The surface this minibinder covers is made of a helix, the loop that follows it and parts of the neighboring strands, with a few contacts reaching a second helix. It belongs to a Sce7726 family protein from Bacilli, and the sequence here may be just one domain. All the structures and outcomes below come from computer predictions, not from experiments.

Target: MEKLKDQDIRKVLLEELNKKYYHDPETRIVNEMGIHNGRSRVDIAVINGILHGYEIKSESDTLTRLPRQMDYYNRLFERMTIVVDKKYFEEVKELVPHWWGIILVNKTNTGVRLVQKRKGRKVASQDKELLLNLLWKKELEGFVDFLGYPKSMKKLRKGLLFELILKECDIKTIREYVYSTLKNREPWLN

Starting binder: QYTEAELDEKTEPSSVDFDDSDDDETEEEKEAKREASEALRAKFREFLRQKGPNATREQWREYLAQ

The predicted pose of the binder on its target:
């Protein structure tokens, strides 16, 4: 069999996540979600009151970038799952925190099969700044409306508006707005 | 409008166990969640049959609220 590439695994993972969540109006699945102003990116994010990231490491990948990726992922996501070729299973168990879930990728004669090997846990440590950075400028302006602040604040440059919101809002309020905003970005079924 | 085959595909359950239950959930709570999910999937199938491919999330929420 040919080596499985990231795209082969991604296709199956998205299909299975859609089957799990497609009927749930309160869940959004995002392909290739940018983090830290686009300087990093998770392969798939699922938003449904919890921010859950999925990272794919195919047979064709190395684990070289994973430690750096984990630095951002661990500060942003409440749940993480690594989706990994079985050849990496033992190395991944040692490399990622115990709260991360692990899904193995098995080749079959008809394609790709995903098997959950470790469930993972929800963690409570999110970085307020990374969370707020998920918003686009227009969405940050919409946060002014959500907070009931004067509309003139929307005219501030993004950096200043960002710092004011970061200073004034607790993480619960930021999470509420960010999750609602990400969940409702268009389009829904496509 | 969706065909019956398209509805079956759109509402097919996952073959992967994406168990994201909380650590303190009982087996009774897990079973109740499964039953609720199955019921919601059935309602979604009917919703899609009625609304077709141009259905919106807001329409789905409204359908559930009735």
């Amino acid at each position: 069999m040919e080596k499985l590439k990231d795209q082969d695994i991604r296709k199956v993972l998205l299909e299975e996540l859609n089957k799990k969540y497609y009927h749930d109006p309160e869940t959004r699945i995002v392909n290739e979600m940018g983090i830290h102003n686009g300087r990093s990116r998770v392969d798939i994010a699922v938003i449904n009151g919890i921010l859950h990231g999925y990272e794919i490491k195919s047979e064709s990948d190395t684990l070289t970038r994973l430690p750096r990726q984990m630095d951002y992922y661990n500060r942003l996501f409440e749940r993480m799952t690594i989706v990994v070729d079985k050849k990496y299973f033992e190395e991944v168990k040692e490399l990622v925190p115990h709260w991360w879930g692990i899904i193995l990728v098995n080749k079959t004669n008809t394609g790709v099969r995903l098997v959950q090997k470790r469930k993972g846990r929800k963690v409570a440590s999110q970085d307020k700044e990374l969370l707020l950075n998920l918003l686009w400028k227009k969405e940050l302006e919409g946060f002014v409306d959500f907070l009931g602040y004067p509309k003139s604040m929307k005219k501030l440059r993004k950096g200043l508006l960002f710092e004011l919101i970061l200073k004034e809002c607790d993480i619960k309020t930021i999470r509420e707005y960010v999750y609602s905003t990400l969940k409702n970005r268009e389009p829904w079924l496509n | 409008q969706y065909t019956e085959a398209e509805l079956d595909e759109k509402t097919e359950p996952s073959s992967v166990d994406f168990d994201d239950s909380d650590d303190d959930e009982t087996e009774e709570e897990k079973e109740a969640k499964r039953e609720a999910s199955e019921a919601l999937r059935a309602k979604f199938r009917e919703f899609l049959r009625q609304k077709g491919p141009n259905a919106t999330r807001e329409q789905w929420r409204e359908y559930l609220a009735q």

The binder has three helices. A long loop after the first runs across the target's E16, K20 and K119, while the second and third gather around the target's Y22, H23 and P25. Each variant is compared with its parent, the best design up to that point.

Does S15->N/F44->Y sacrifice binding strength? No, predicted strength is preserved, and the parent stays. In the binder's loop, N15 keeps the backbone hydrogen bond to the target's E16 but loses serine's additional one. In the second helix, Y44 sits against the target's Y22 and H23 as phenylalanine did, though it no longer reaches W188. The binder's K10 also leaves Y22. Together, these changes seem tolerable.

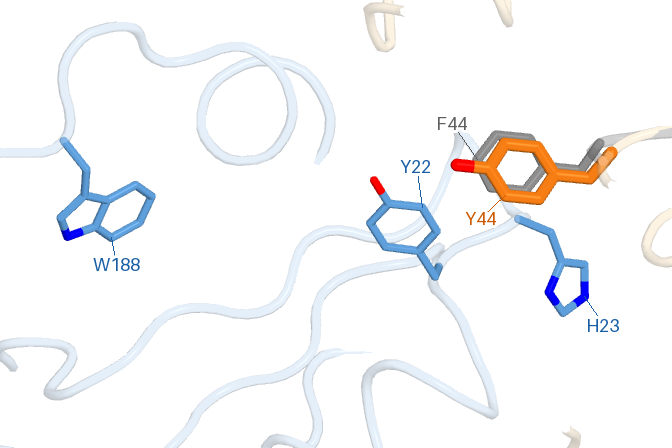
F44->Y beside the target's Y22, H23 and W188, with the old side chain in gray, the new one in orange and target residues in blue. Throughout, dashed lines are the polar contacts of just the one model drawn; the discussion ignores those that don't recur across predictions.

Does R41->N/F44->L weaken or strengthen the association? It is predicted to weaken it greatly, leaving no reliable pose. The binder's R41 lay against the target's H23 and hydrogen bonded to the backbone of K19. Asparagine is probably too short to do both, and leucine removes the neighboring aromatic ring, but the two effects can't be separated.

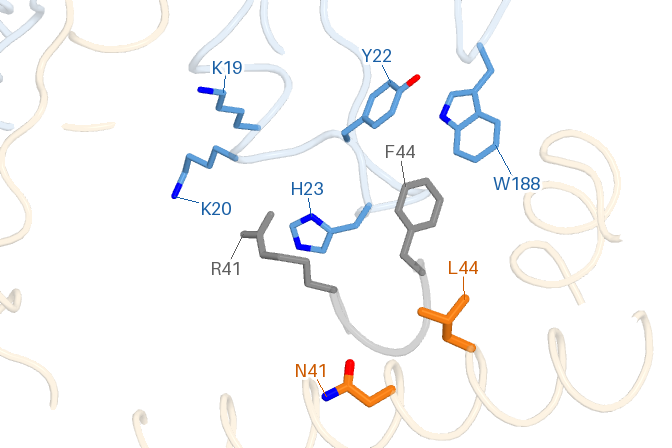
R41->N/F44->L laid onto the parent's pose, near the target's K19, K20, Y22, H23 and W188.

How does S37->R/F44->I fare against the parent? It fares worse in the prediction, and its placement is uncertain. The binder's S37 only grazed the target's H23, and arginine adds bulk and charge there. Isoleucine puts a branched side chain where a flat ring met the target's Y22, H23 and W188. Either could be responsible.

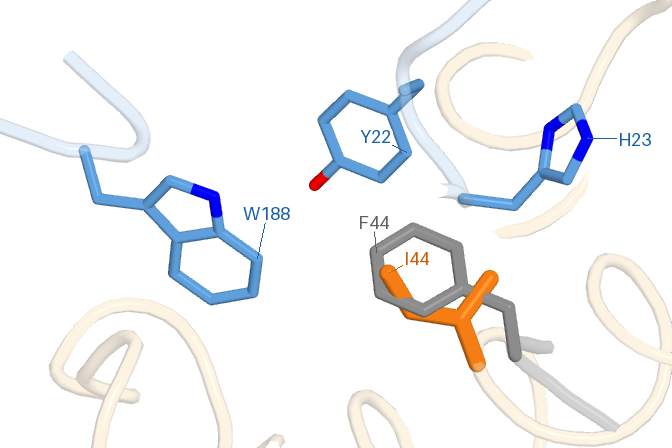
F44->I with the target's Y22, H23 and W188.

Does S14->Q/F44->L cost binding strength? Yes, a great deal of predicted strength is lost, along with any dependable pose. The binder's small S14 tucked against the target's K19 and K20, hydrogen bonding to E16 and its backbone. Glutamine may be too long for that arrangement, although the ring at 44 is missing too.

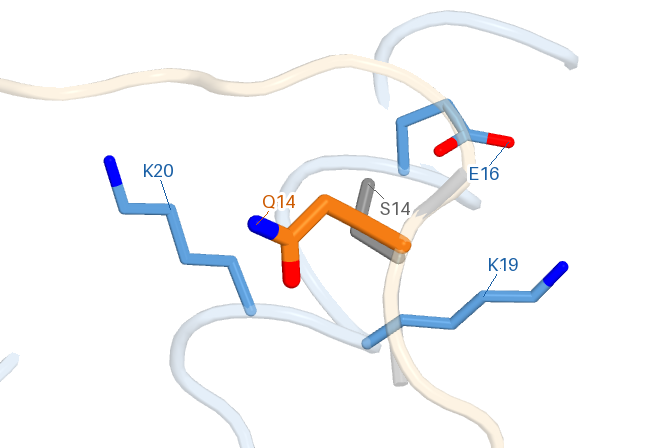
S14->Q with the target's E16, K19 and K20.

Is the association weaker or stronger with F44->Y/R57->Y? Neither, according to the prediction, so the parent stays. In the third helix, R57 touched the target's P25 and W188 and hydrogen bonded to the P25 backbone, close to the like charge of R28. Y57 removes that charge, stays on P25, and both touches Y22 and bonds to its backbone. Y44 again meets Y22 and H23. Gains and losses may roughly cancel.

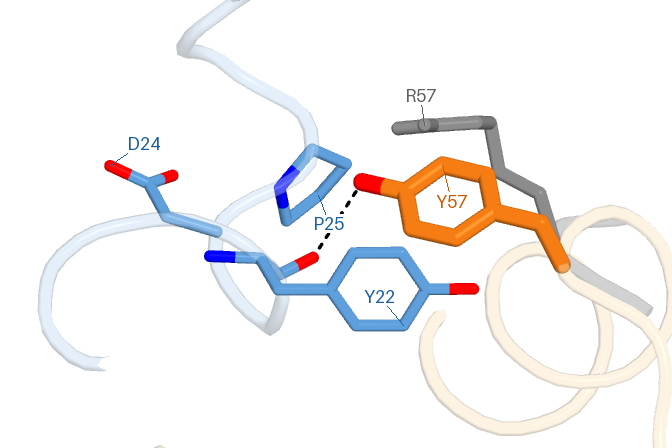
R57->Y near the target's Y22, D24 and P25, with the old binder laid onto the new pose.

How does D20->E/F44->L compare with the parent? It is predicted to fare worse. The longer E20 keeps the binder loop's hydrogen bonds to the target's Y21 and the R79 backbone, and adds one to H52. L44 still touches Y22 and H23 but not W188, and the binder's R57 no longer rests on P25. Since tyrosine at 44 also gives up W188, that loss alone is a poor explanation. Leucine may simply match the target's rings less well, though E20 could share the blame.

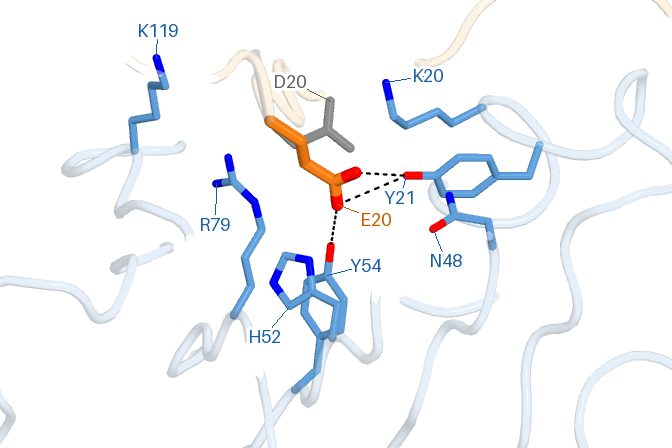
D20->E among the target's K20, Y21, H52, Y54 and R79.

Does F44->Y/W60->H give up binding strength? No, predicted strength improves, and this becomes the parent. The binder's W60, in the third helix, lay against the target's P25 and W188 and hydrogen bonded to the H23 backbone. The smaller H60 loses that bond and nestles against H23 and P25, while Y44 covers Y22 and H23. Both leave W188, as does the binder's R57. The two rings may fit this loop better together, but the contacts don't clearly explain the gain, and neither mutation is tested alone.

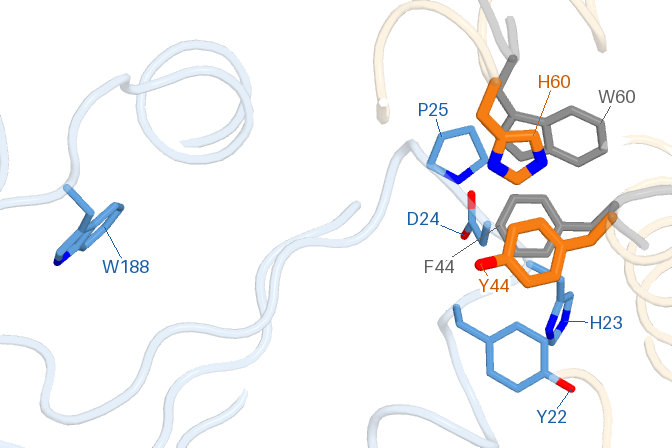
F44->Y/W60->H around the target's Y22, H23, D24, P25 and W188.

Does P13->S/R61->Q loosen or tighten the association? It is predicted to loosen it sharply, and no convincing pose remains. The binder's R61 formed a salt bridge with the target's E26 and hydrogen bonds to N184 and the P25 backbone. Glutamine is shorter and has no charge for the bridge. The binder's P13 only brushed the target's K19, but proline stiffens a loop, so its loss may matter too.

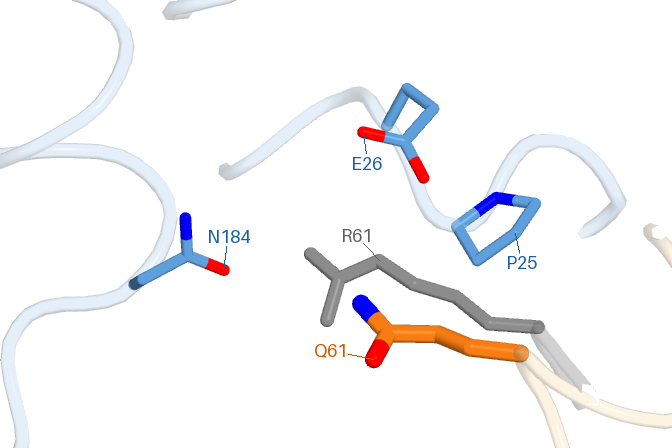
R61->Q laid onto the parent's pose, beside the target's P25, E26 and N184.

How does K10->R/F18->W fare? It fares better in the prediction, and both mutations are carried forward. The binder's F18 sat among the target's L13, E16, L17, K20, Y54 and I103. W18 keeps E16, L17, K20 and I103, and the hydrogen bonds along the binder's loop rearrange. A broader ring plausibly suits this largely nonpolar patch, even with fewer neighbors. In the first helix, R10 skims the target's Y22, where the parent's lysine had no steady contact, so the credit can't be assigned to tryptophan alone.

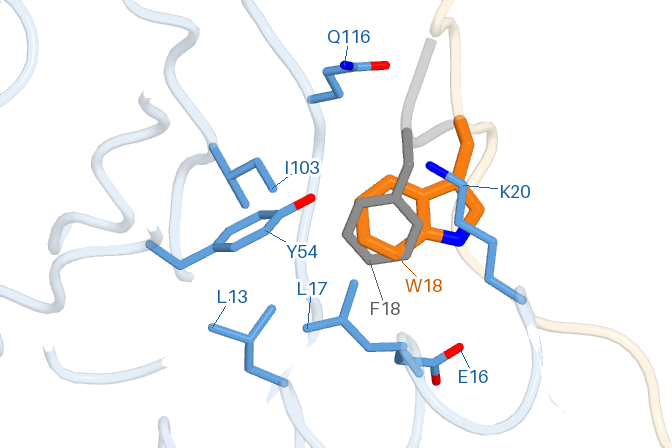
F18->W among the target's L13, E16, L17, K20, Y54, I103 and Q116.

Does S15->K sacrifice binding strength? No, predicted strength holds about level, and serine stays. Like asparagine earlier, the binder's K15 keeps only the backbone hydrogen bond to the target's E16, and its charge yields no salt bridge. This suggests that the backbone matters more than the side chain here.

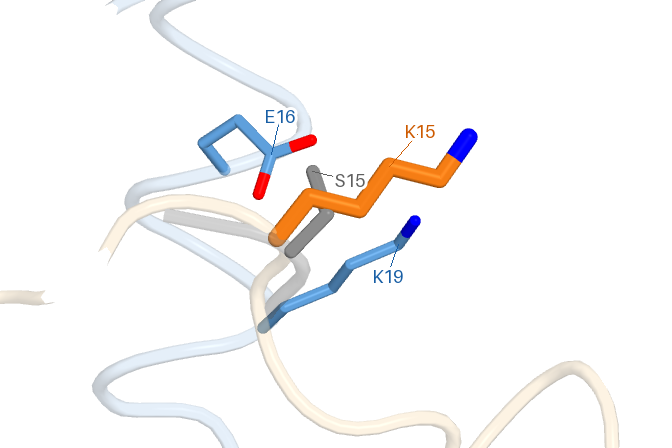
S15->K beside the target's E16 and K19.

Does Q59->L weaken or strengthen the association? It is predicted to strengthen it, giving a new parent. Neither residue at this third-helix position makes steady contact with the target. Elsewhere, the binder's R41 gains a hydrogen bond to the backbone of the target's K20, but that also appeared with S15->K, to no clear benefit. Leucine may steady the binder's own fold, though the contacts leave this unexplained.

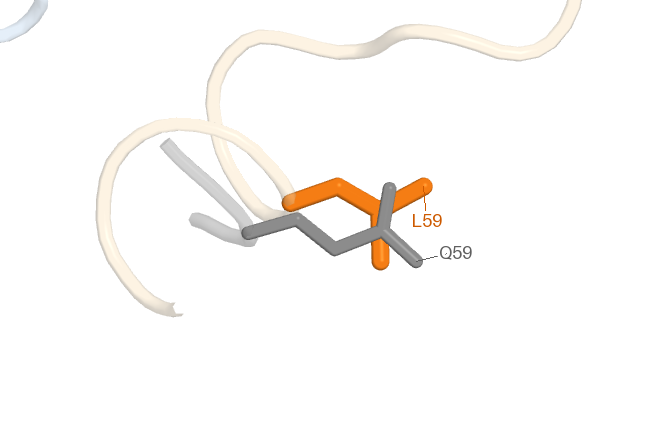
Q59->L, with no target residue close enough to be drawn.

How does V16->E do against the parent? It is predicted to do far worse, with no trustworthy pose. The binder's V16 rested against the target's L114 and E16. Glutamate brings a negative charge next to both a greasy side chain and another acid, so the likely costs are lost nonpolar contact and repulsion.

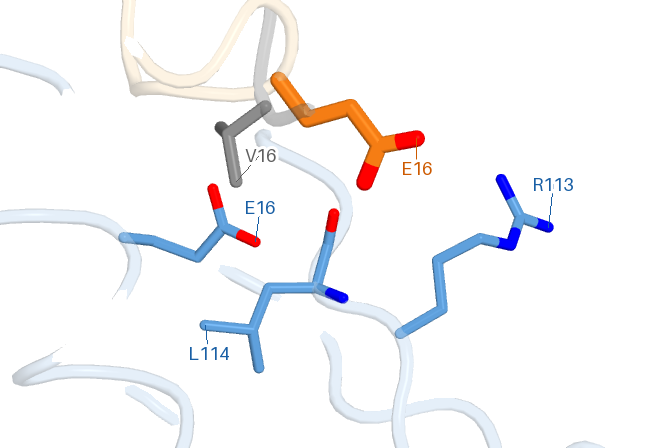
V16->E laid onto the parent's pose, near the target's E16, R113 and L114.

Does R57->W cost binding strength? Yes, predicted strength falls. In this parent, the binder's R57 touches the target's P25 and K183 and hydrogen bonds to both backbones. Tryptophan keeps P25 but loses K183, and the binder's R61 stops packing against the target's E26. Arginine's reach seems worth its closeness to the target's positive R28. Tyrosine was tolerated earlier, but in a different parent, and it found another partner in Y22.

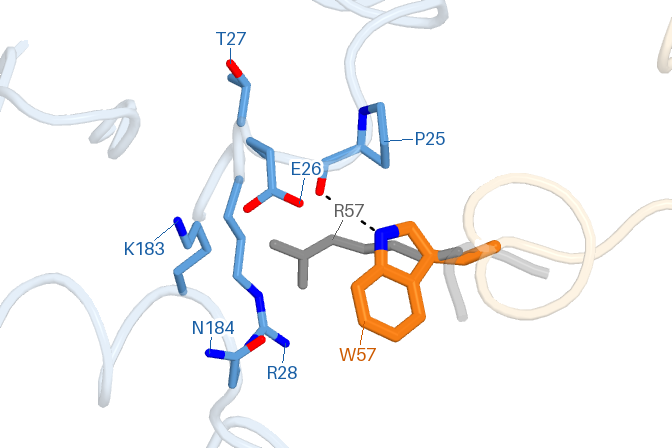
R57->W with the target's P25, E26, T27, R28, K183 and N184.

Is the association weaker or stronger with L40->F/R57->K? It is much weaker in the prediction. The binder's L40 packed against the target's H23, which the larger F40 hardly reaches, and the binder's R41 loses its contacts with H23 and the K20 backbone. K57 still touches P25, but trades arginine's two backbone partners for the target's T27. Keeping the positive charge is not enough to rescue this pair, though either mutation could drive the loss.

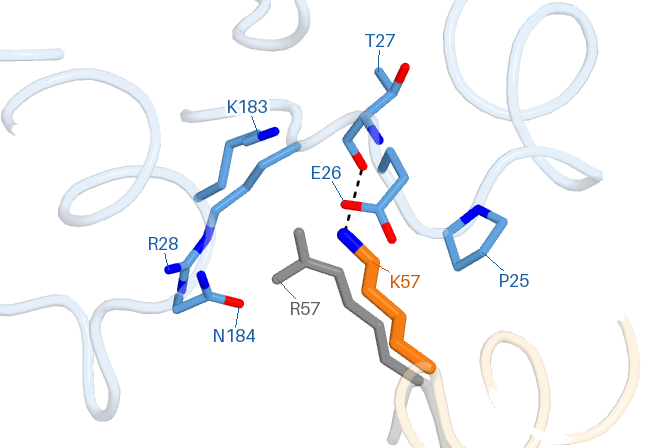
R57->K with the target's P25, E26, T27, R28, K183 and N184.

How does W18->K/R57->D fare against the parent? It fares far worse in the prediction, and the pose is no longer reliable. The binder's K18 puts a charge where a ring met the target's L17 and I103, beside the positive K20. D57 might complement the target's R28, but it is short and can't donate arginine's hydrogen bonds to the P25 and K183 backbones. Both ends of the interface change at once, so neither can be singled out.

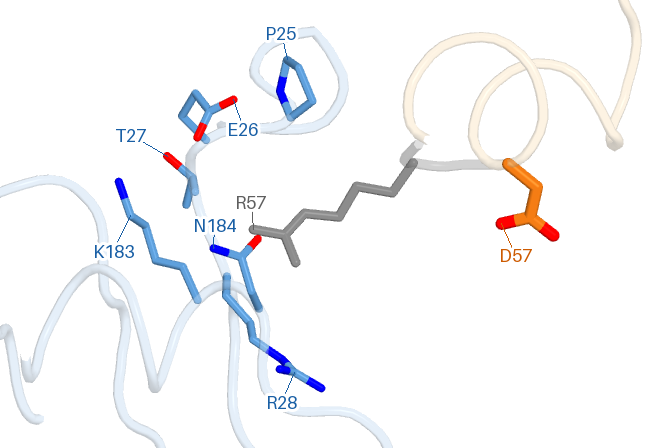
R57->D laid onto the parent's pose, near the target's P25, E26, T27, R28, K183 and N184.

The best design overall carries K10->R/F18->W/F44->Y/Q59->L/W60->H. It is predicted to bind far better than the starting binder, with a confidently modelled interface.

Final binder: QYTEAELDERTEPSSVDWDDSDDDETEEEKEAKREASEALRAKYREFLRQKGPNATRELHREYLAQ

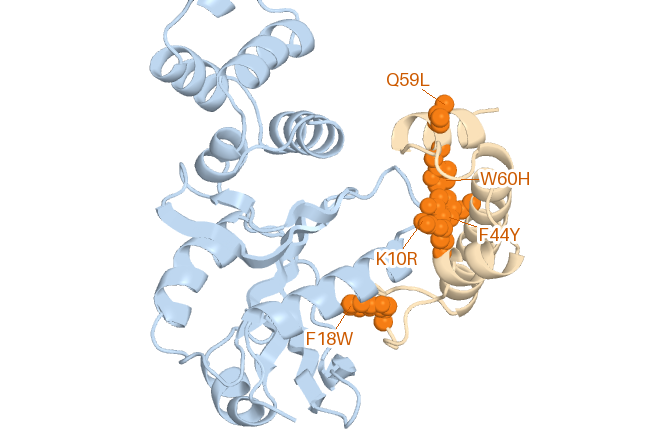
The final complex, with the target in pale blue, the binder in pale orange and the side chains that differ from the start as orange spheres.

The predictions favor a binder that holds two areas of this target. On the patch around the target's L17, I103 and L114, they favor a large aromatic at binder position 18 and a small nonpolar residue at 16. Nearby, the best design keeps S14 bonded to the target's E16, while position 15 accepts other polar side chains. The binder's D20, D22 and D23 form salt bridges with the target's K20, R79 and K119, respectively, though their individual value is untested.

Around the target's Y22 to E26, the predictions favor tyrosine at binder position 44 paired with histidine at 60, alongside L40. Arginines at 41, 57 and 61 reach the target's backbone, and R61 also pairs with E26. Away from the interface, leucine is preferred to glutamine at 59.

The clearest things to avoid are an acid at binder position 16 and tryptophan at 57, each unfavorable on its own. The evidence from paired mutations is less direct, but it argues against leucine or isoleucine at 44, lysine at 18, extra bulk at 14 or 40, and shorter side chains in place of the three interface arginines.